The target is a bacterial cytoskeleton protein RodZ-like C-terminal domain-containing protein.

Target sequence, possibly a single domain of the protein: MATPSPSEAVKRPQIPAKYVLTVSAQEDSWIKVSIDQGTPSEHTLKAGGQIRLEGQNGFNLLIGNAGGIRLNLDGKPVQVPGKRGEVVNLHLP

Starting nanobody, numbered sequentially along the chain: QVQLVESGGGLVQAGGSLRLSCAASGFAYSPEAMAWYRQAPGKEREWVAAIIIDFREIRYADSVKGRFTISRDNAKNTVYLQMNSLKPEDTAVYYCNVFIFSGSKPFRFYWGQGTQVTVSA

Folding the sequences together gives this model.
């Protein structure tokens, strides 16, 4: 005896990223990022490269070339402190 | 607790060389990067050189490229700054610092006390 499987849309948890951080490289650059205080990951970006990061609570960044990175958080530019080539850290938002 | 002790500064004639050392102790975590900064009287502190994670990346400020070399001795947790072809403009207190990721906290950095470098004309 088999019952039909109902076609039921399982409600996917509606937890969109609270923050979207776009990291754009103006020069070859390295960053290390912890999303939501998680395990850090490394990203090597070539000039012209871009990555998109999504988080619920925020981002801790170690930027290996401050002048070579542009940041955009939720569509808004973020100032990266330091000089070109300098290693800097930043917590966002 | 992390402690950083700079040494190797002194008085040297222009064109001469010095080697700075930064001895690091008290690490609970592996460093992510180590750097040298300097500050001349009446000026803002400026970045000089950095070494990132096991010598994968080394960077220099334009003003010192070709003259200064940063290196690290992993066995001793010591960072060096070999300074060649010194100029009076290199006169400053030199500081090392360290960037450490400590899990759930922001990257932390620590400064040493500094070592004076004076380059006479």
């Amino acid at each position: 005896m088999a019952t039909p499987s109902p076609s039921e849309a399982v409600k996917r948890p509606q937890i969109p990223a609270k923050y979207v951080l776009t990291v754009s490289a103006q020069e070859d650059s390295w960053i290390k990022v912890s999303i939501d205080q998680g395990t850090p990951s490394e990203h090597t970006l070539k000039a012209g490269g871009q990555i998109r990061l999504e988080g619920q609570n925020g981002f801790n960044l170690l930027i290996g070339n401050a002048g070579g990175i542009r940041l955009n958080l939720d569509g808004k530019p973020v100032q990266v402190p330091g000089k070109r080539g300098e290693v800097v850290n930043l917590h966002l938002p | 607790q992390v402690q950083l002790v700079e040494s190797g500064g002194g008085l040297v004639q222009a064109g001469g060389s010095l080697r700075l050392s930064c001895a690091a102790s008290g690490f609970a975590y592996s460093p992510e990067a180590m750097a040298w900064y300097r500050q001349a009287p009446g000026k803002e502190r400026e970045w000089v050189a950095a070494i990132i994670i096991d010598f994968r990346e080394i960077r220099y400020a334009d003003s010192v490229k070709g003259r200064f070399t940063i290196s690290r001795d992993n066995a001793k947790n010591t960072v060096y700054l070999q300074m060649n072809s010194l100029k009076p403009e290199d006169t400053a207190v030199y500081y090392c610092n360290v960037f450490i990721f400590s899990g759930s906290k922001p990257f932390r950095f620590y400064w040493g006390q500094g070592t004076q470098v004076t380059v006479s004309a």

All structures and binding outcomes described here are computed predictions, not measurements.

## Mutant 1: I52F and S104Y

With I52F in CDR2 and S104Y in CDR3, the nanobody is expected to be a weaker binder. In the starting design, I52 rests against target W30, G64 and V87, while S104 grazes target Q37. The mutant cannot be placed reliably. Either aromatic ring might crowd its site, but their effects cannot be separated. The starting design remains the parent sequence.

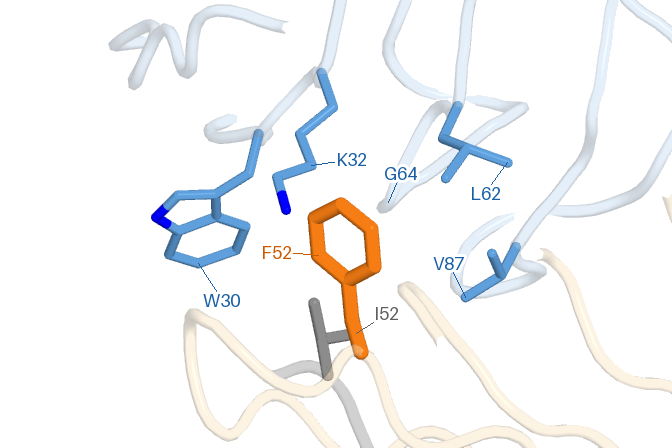
I52F is shown with target W30, G64 and V87, with the old side chain gray, the new one orange and target residues blue. Only one of the repeated predictions is pictured each time, with dashes for its possible hydrogen bonds; the text counts only contacts that most of the models share.

## Mutant 2: F101L and F107T

The CDR3 replacements F101L and F107T leave predicted binding about the same, and neither is kept. F107 lies across target K32, N60, L61, L62 and N89, whereas threonine only brushes N89. Position 101 shifts from target S34 and P40 to K32, V33, P40 and N60. Leucine may therefore compensate by covering part of the vacated surface.

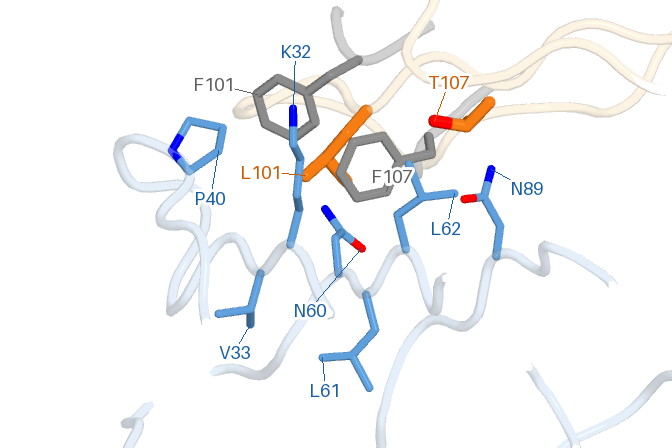
F101L and F107T are shown with target K32, V33, P40, N60, L62 and N89.

## Mutant 3: F107S

F107S alone makes the nanobody less likely to bind, by the model, and is discarded. Serine is too small to cover the patch around target L61 and L62, and no dependable binding arrangement emerges. The ring seems important unless another change makes up for its loss.

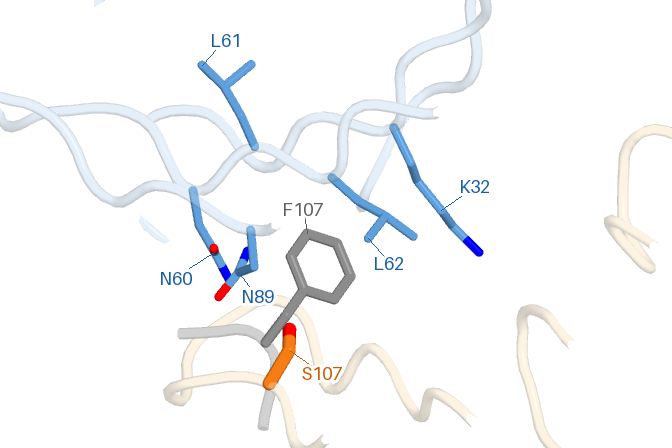
F107S is shown with target K32, N60, L61, L62 and N89.

## Mutant 4: F55I

Predicted binding is much stronger with F55I in CDR2. The phenylalanine has no persistent contact with the target, but isoleucine settles against target W30. A compact, branched side chain apparently fits beside this indole better than a ring does. The gain comes despite lost contacts between binder I52, F101 and F107 and target V87, S34 and N89, respectively. This mutant becomes the parent sequence.

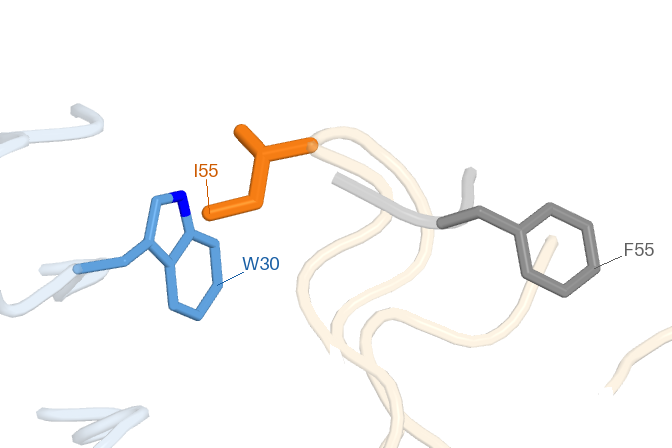
F55I is shown with target W30, with the old binder superimposed on the new pose.

## Mutant 5: D54R

The CDR2 mutant D54R is expected to be a stronger binder. D54 holds a negative charge near target E42, whereas arginine lies against that glutamate and forms a salt bridge with it. Turning repulsion into attraction probably explains the gain. Binder F101 also regains contact with target S34. D54R joins F55I in the parent sequence.

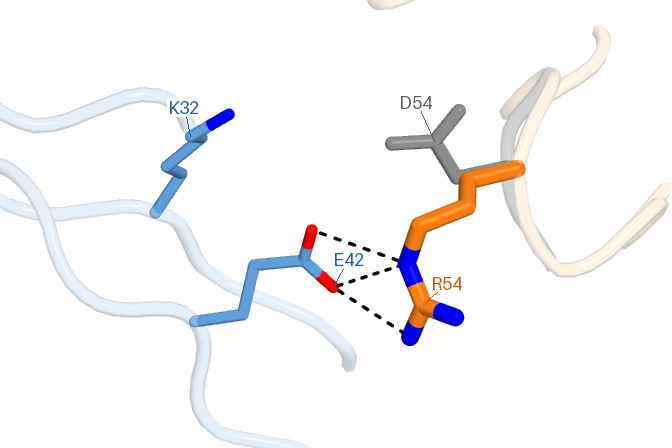
D54R is shown with target K32 and E42.

## Mutant 6: R54Y and F99I

Combining R54Y with F99I in CDR3 makes predicted binding much weaker. Tyrosine still touches target E42 but cannot form the salt bridge, while isoleucine preserves the contacts of F99 with target L62 and V87. The lost charge pair is the likelier cause, although this mutant does not isolate it. Both replacements are dropped.

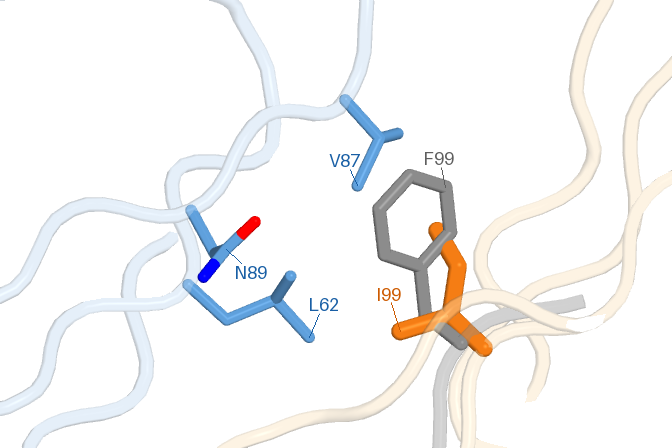
F99I is shown with target L62, V87 and N89.

## Mutant 7: F99H and K105P

A mutant carrying F99H and K105P, both in CDR3, is more likely to bind, by the model. Histidine keeps target L62 and V87 and adds V88. Position 105 loses its backbone hydrogen bond to target N60, but the neighboring binder P106 now meets target S34, Q37 and N60. Consecutive prolines may stiffen the loop in a useful shape. Neither replacement can be credited alone, and both enter the parent sequence.

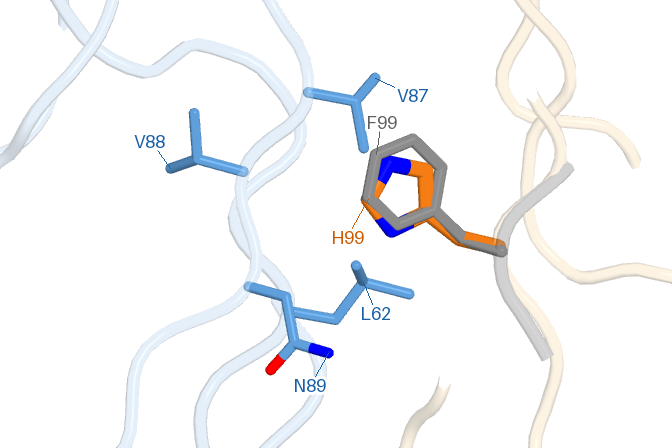
F99H is shown with target L62, V87, V88 and N89.

## Mutant 8: R59D and S104G

R59D in CDR2, together with S104G, gives what is expected to be a much weaker binder. In the parent sequence, R59 hydrogen-bonds to the backbone of target D28 and lies along N65 and G85. Aspartate retains only G85 and brings negative charge toward an acidic loop. Glycine loses the light touch on target Q37 and may loosen CDR3, where P106 loses its contacts. Either could contribute, and neither is retained.

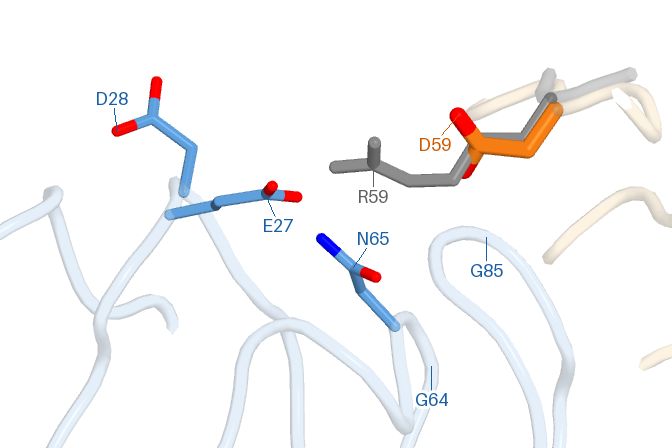
R59D is shown with target E27, D28, N65 and G85.

## Mutant 9: F107R

Predicted binding is weaker with F107R, so phenylalanine stays. The ring now covers target K32, P40, N60, L61 and L62, and its backbone hydrogen-bonds to N89. Arginine forms hydrogen bonds to target N60 and N89 and reaches L90, but leaves the rest of the patch. The polar contacts appear not to repay the lost hydrophobic burial, even with binder F101 moving onto target K32 and V33.

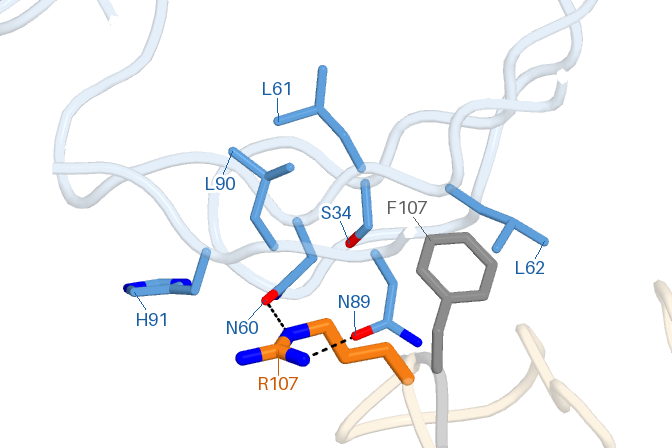
F107R is shown with target N60, L61, L62, N89 and L90.

## Mutant 10: A50Y

The CDR2 replacement A50Y leaves the nanobody less likely to bind, by the model. Alanine only skims target G85 and V87, and tyrosine presses against both. Binder W47 gains a hydrogen bond to the backbone of target G85, but binder Y37 loses its hydrogen bond to target E86, and binder R59 loses contact with G85. The added bulk seems to disturb an existing fit, and alanine is kept.

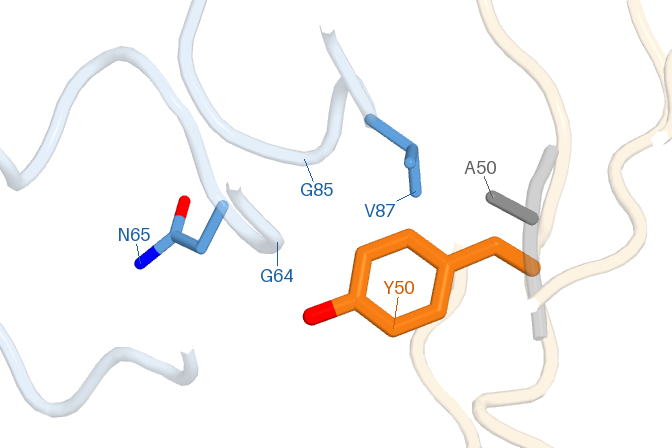
A50Y is shown with target G64, N65, G85 and V87.

## Mutant 11: I55F and S104I

Pairing the reversion I55F with S104I yields weaker predicted binding, and the parent sequence stands. Phenylalanine here touches both target W30 and E42, so contact with W30 does not by itself ensure a good fit. I104, like serine, only grazes target Q37, which binder P106 no longer reaches. The result agrees with the earlier preference for isoleucine at 55, although S104I may contribute.

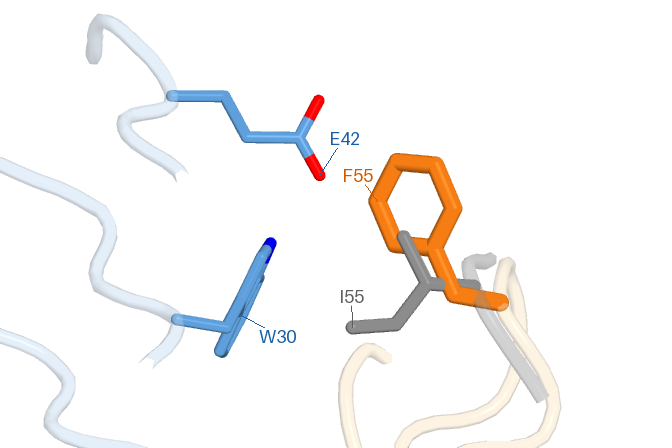
I55F is shown with target W30 and E42.

## Mutant 12: E57V

By the model, the CDR2 mutant E57V is about as likely to bind as the parent sequence. Glutamate makes only glancing contact with target W30, and valine makes no lasting contact. The charge at this peripheral position seems to matter little. The replacement is not adopted.

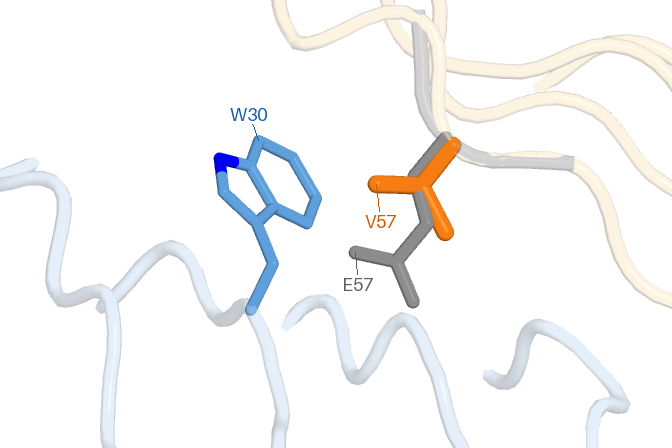
E57V is shown with target W30.

## Mutant 13: E32R and S104N

With E32R in CDR1 and S104N, the nanobody is expected to be a much weaker binder. Binder E32 forms a salt bridge with target K32 and touches L62, while S104 has only marginal contact with target Q37. The mutant has no reliable placement. Arginine facing lysine would turn attraction into repulsion, a plausible cause, though S104N cannot be excluded. Both are rejected.

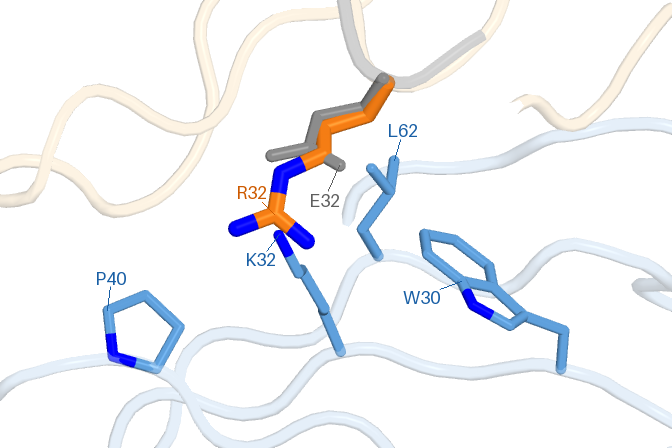
E32R is shown with target W30, K32, P40 and L62, with the mutant superimposed on the earlier design's pose.

## Mutant 14: F107M

F107M weakens predicted binding and is not carried forward. Although hydrophobic, methionine holds no consistent contact with the patch that phenylalanine covers. Binder P106 also loses target S34, and binder E32 comes near the like charge of target E42. Binder F101 again picks up target K32 and V33 without making up the loss. The flat, rigid shape of F107 may matter as well as its hydrophobicity.

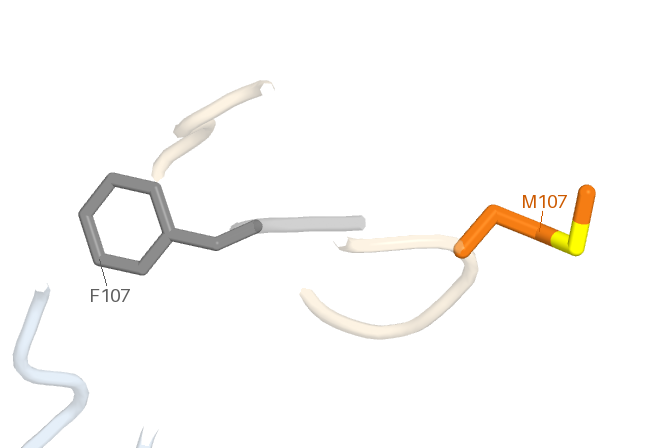
F107M is shown with the old binder superimposed on the new pose and no target residue close enough to be drawn.

## Mutant 15: R59L

On its own, R59L makes the nanobody much less likely to bind, by the model. Leucine keeps the contact with target G85 but loses N65 and the hydrogen bond to the backbone of D28. Like aspartate, it lacks the reach, positive charge and hydrogen-bond donors of arginine, which suggests that these suit the site. R59 is retained.

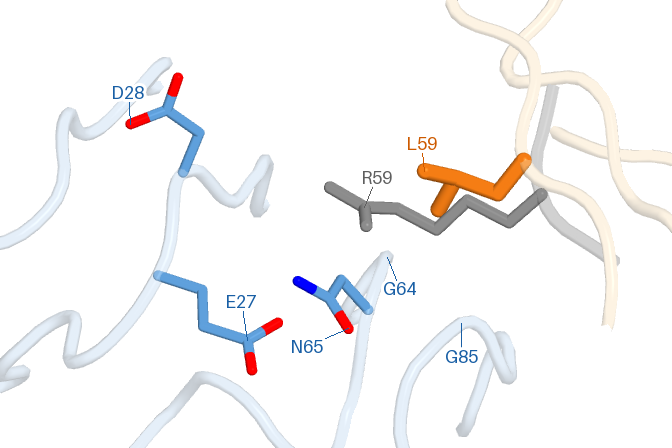
R59L is shown with target E27, D28, N65 and G85.

## Mutant 16: I55V

Predicted binding is essentially unchanged by I55V. Valine rests against target W30 just as isoleucine does. A compact, branched aliphatic group seems sufficient here, and the extra carbon of isoleucine adds little. The parent sequence keeps I55.

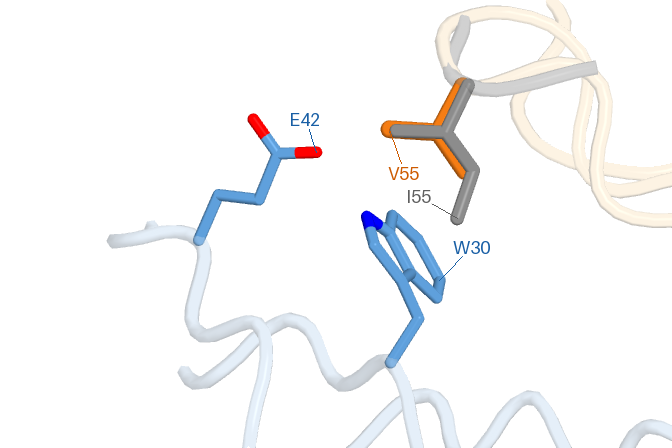
I55V is shown with target W30 and E42.

## Mutant 17: H99I

The H99I mutant is expected to bind about as well as the parent sequence, and histidine stays. Isoleucine keeps target L62 and V87 but not V88, while binder F107 trades target N60 and L61 for side-chain contact with N89. This tolerance points to R54Y in the loss of mutant 6 and hints at a role for K105P in the gain of mutant 7, although the sequence backgrounds differ.

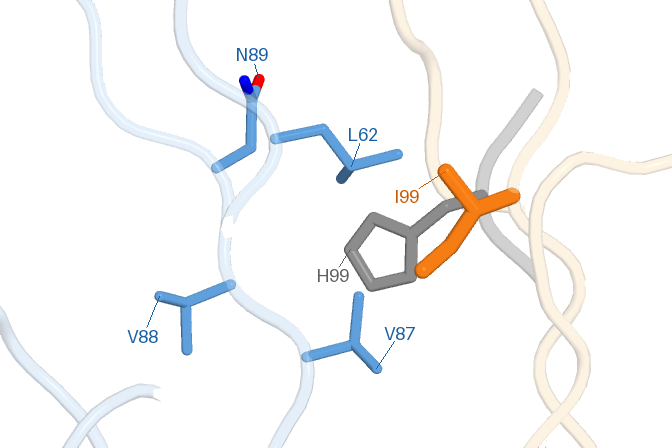
H99I is shown with target L62, V87, V88 and N89.

## Mutant 18: E57Q

E57Q makes no appreciable difference to predicted binding and is not kept. Glutamine removes the charge and loses the faint contact with target W30. As with valine, the result suggests that position 57 contributes little.

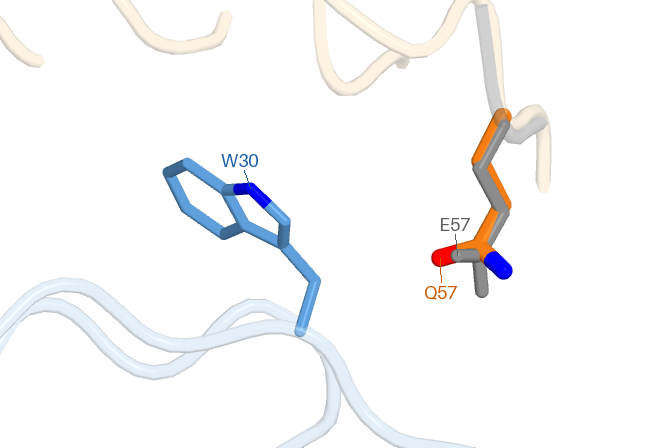
E57Q is shown with target W30.

## Final design

The best design is mutant 7, which carries D54R, F55I, F99H and K105P. Its predicted binding is much stronger than that of the starting nanobody, and its interface is modelled with confidence.

Final sequence: QVQLVESGGGLVQAGGSLRLSCAASGFAYSPEAMAWYRQAPGKEREWVAAIIIRIREIRYADSVKGRFTISRDNAKNTVYLQMNSLKPEDTAVYYCNVHIFSGSPPFRFYWGQGTQVTVSA

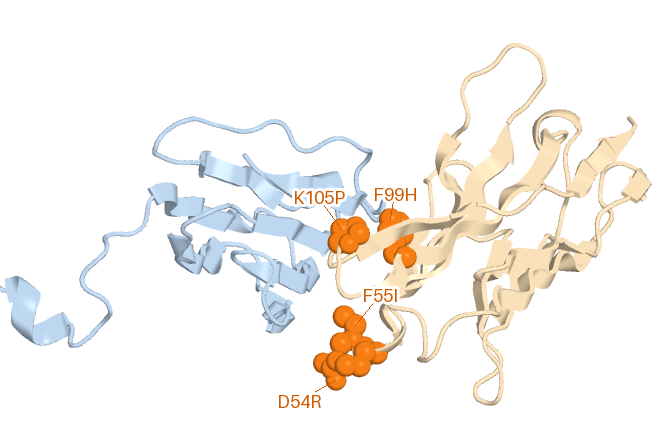
The final complex is shown with the target pale blue, the binder pale orange and the side chains that differ from the start as orange spheres.

## What the target favors

The predictions favor complementary charges around a hydrophobic center. Binder R54 pairs with target E42, binder E32 pairs with target K32, and binder R59 reaches the backbone of target D28. Target W30 is best met by isoleucine or valine at binder position 55, alongside I52.

In CDR3, phenylalanine is preferred at 107 to cover the patch around target L61 and L62. Position 99 accepts histidine or isoleucine against target L62 and V87. Proline at 105 accompanies a loop shape that brings P106 onto target S34, Q37 and N60. Framework Y37 and W47 hold the target loop at G85 and E86, while binder position 57 tolerates change.

The predictions argue against acidic residues facing target E42, shortening R59, bulky rings at binder positions 50 and 55, and replacing F107 without compensation. With less certainty, because the replacements come in pairs, they also disfavor a positive charge at 32, tyrosine at 54 and phenylalanine at 52. Every mutant altered at S104 has weaker predicted binding, but each carries another replacement, so the needs of that position remain unresolved.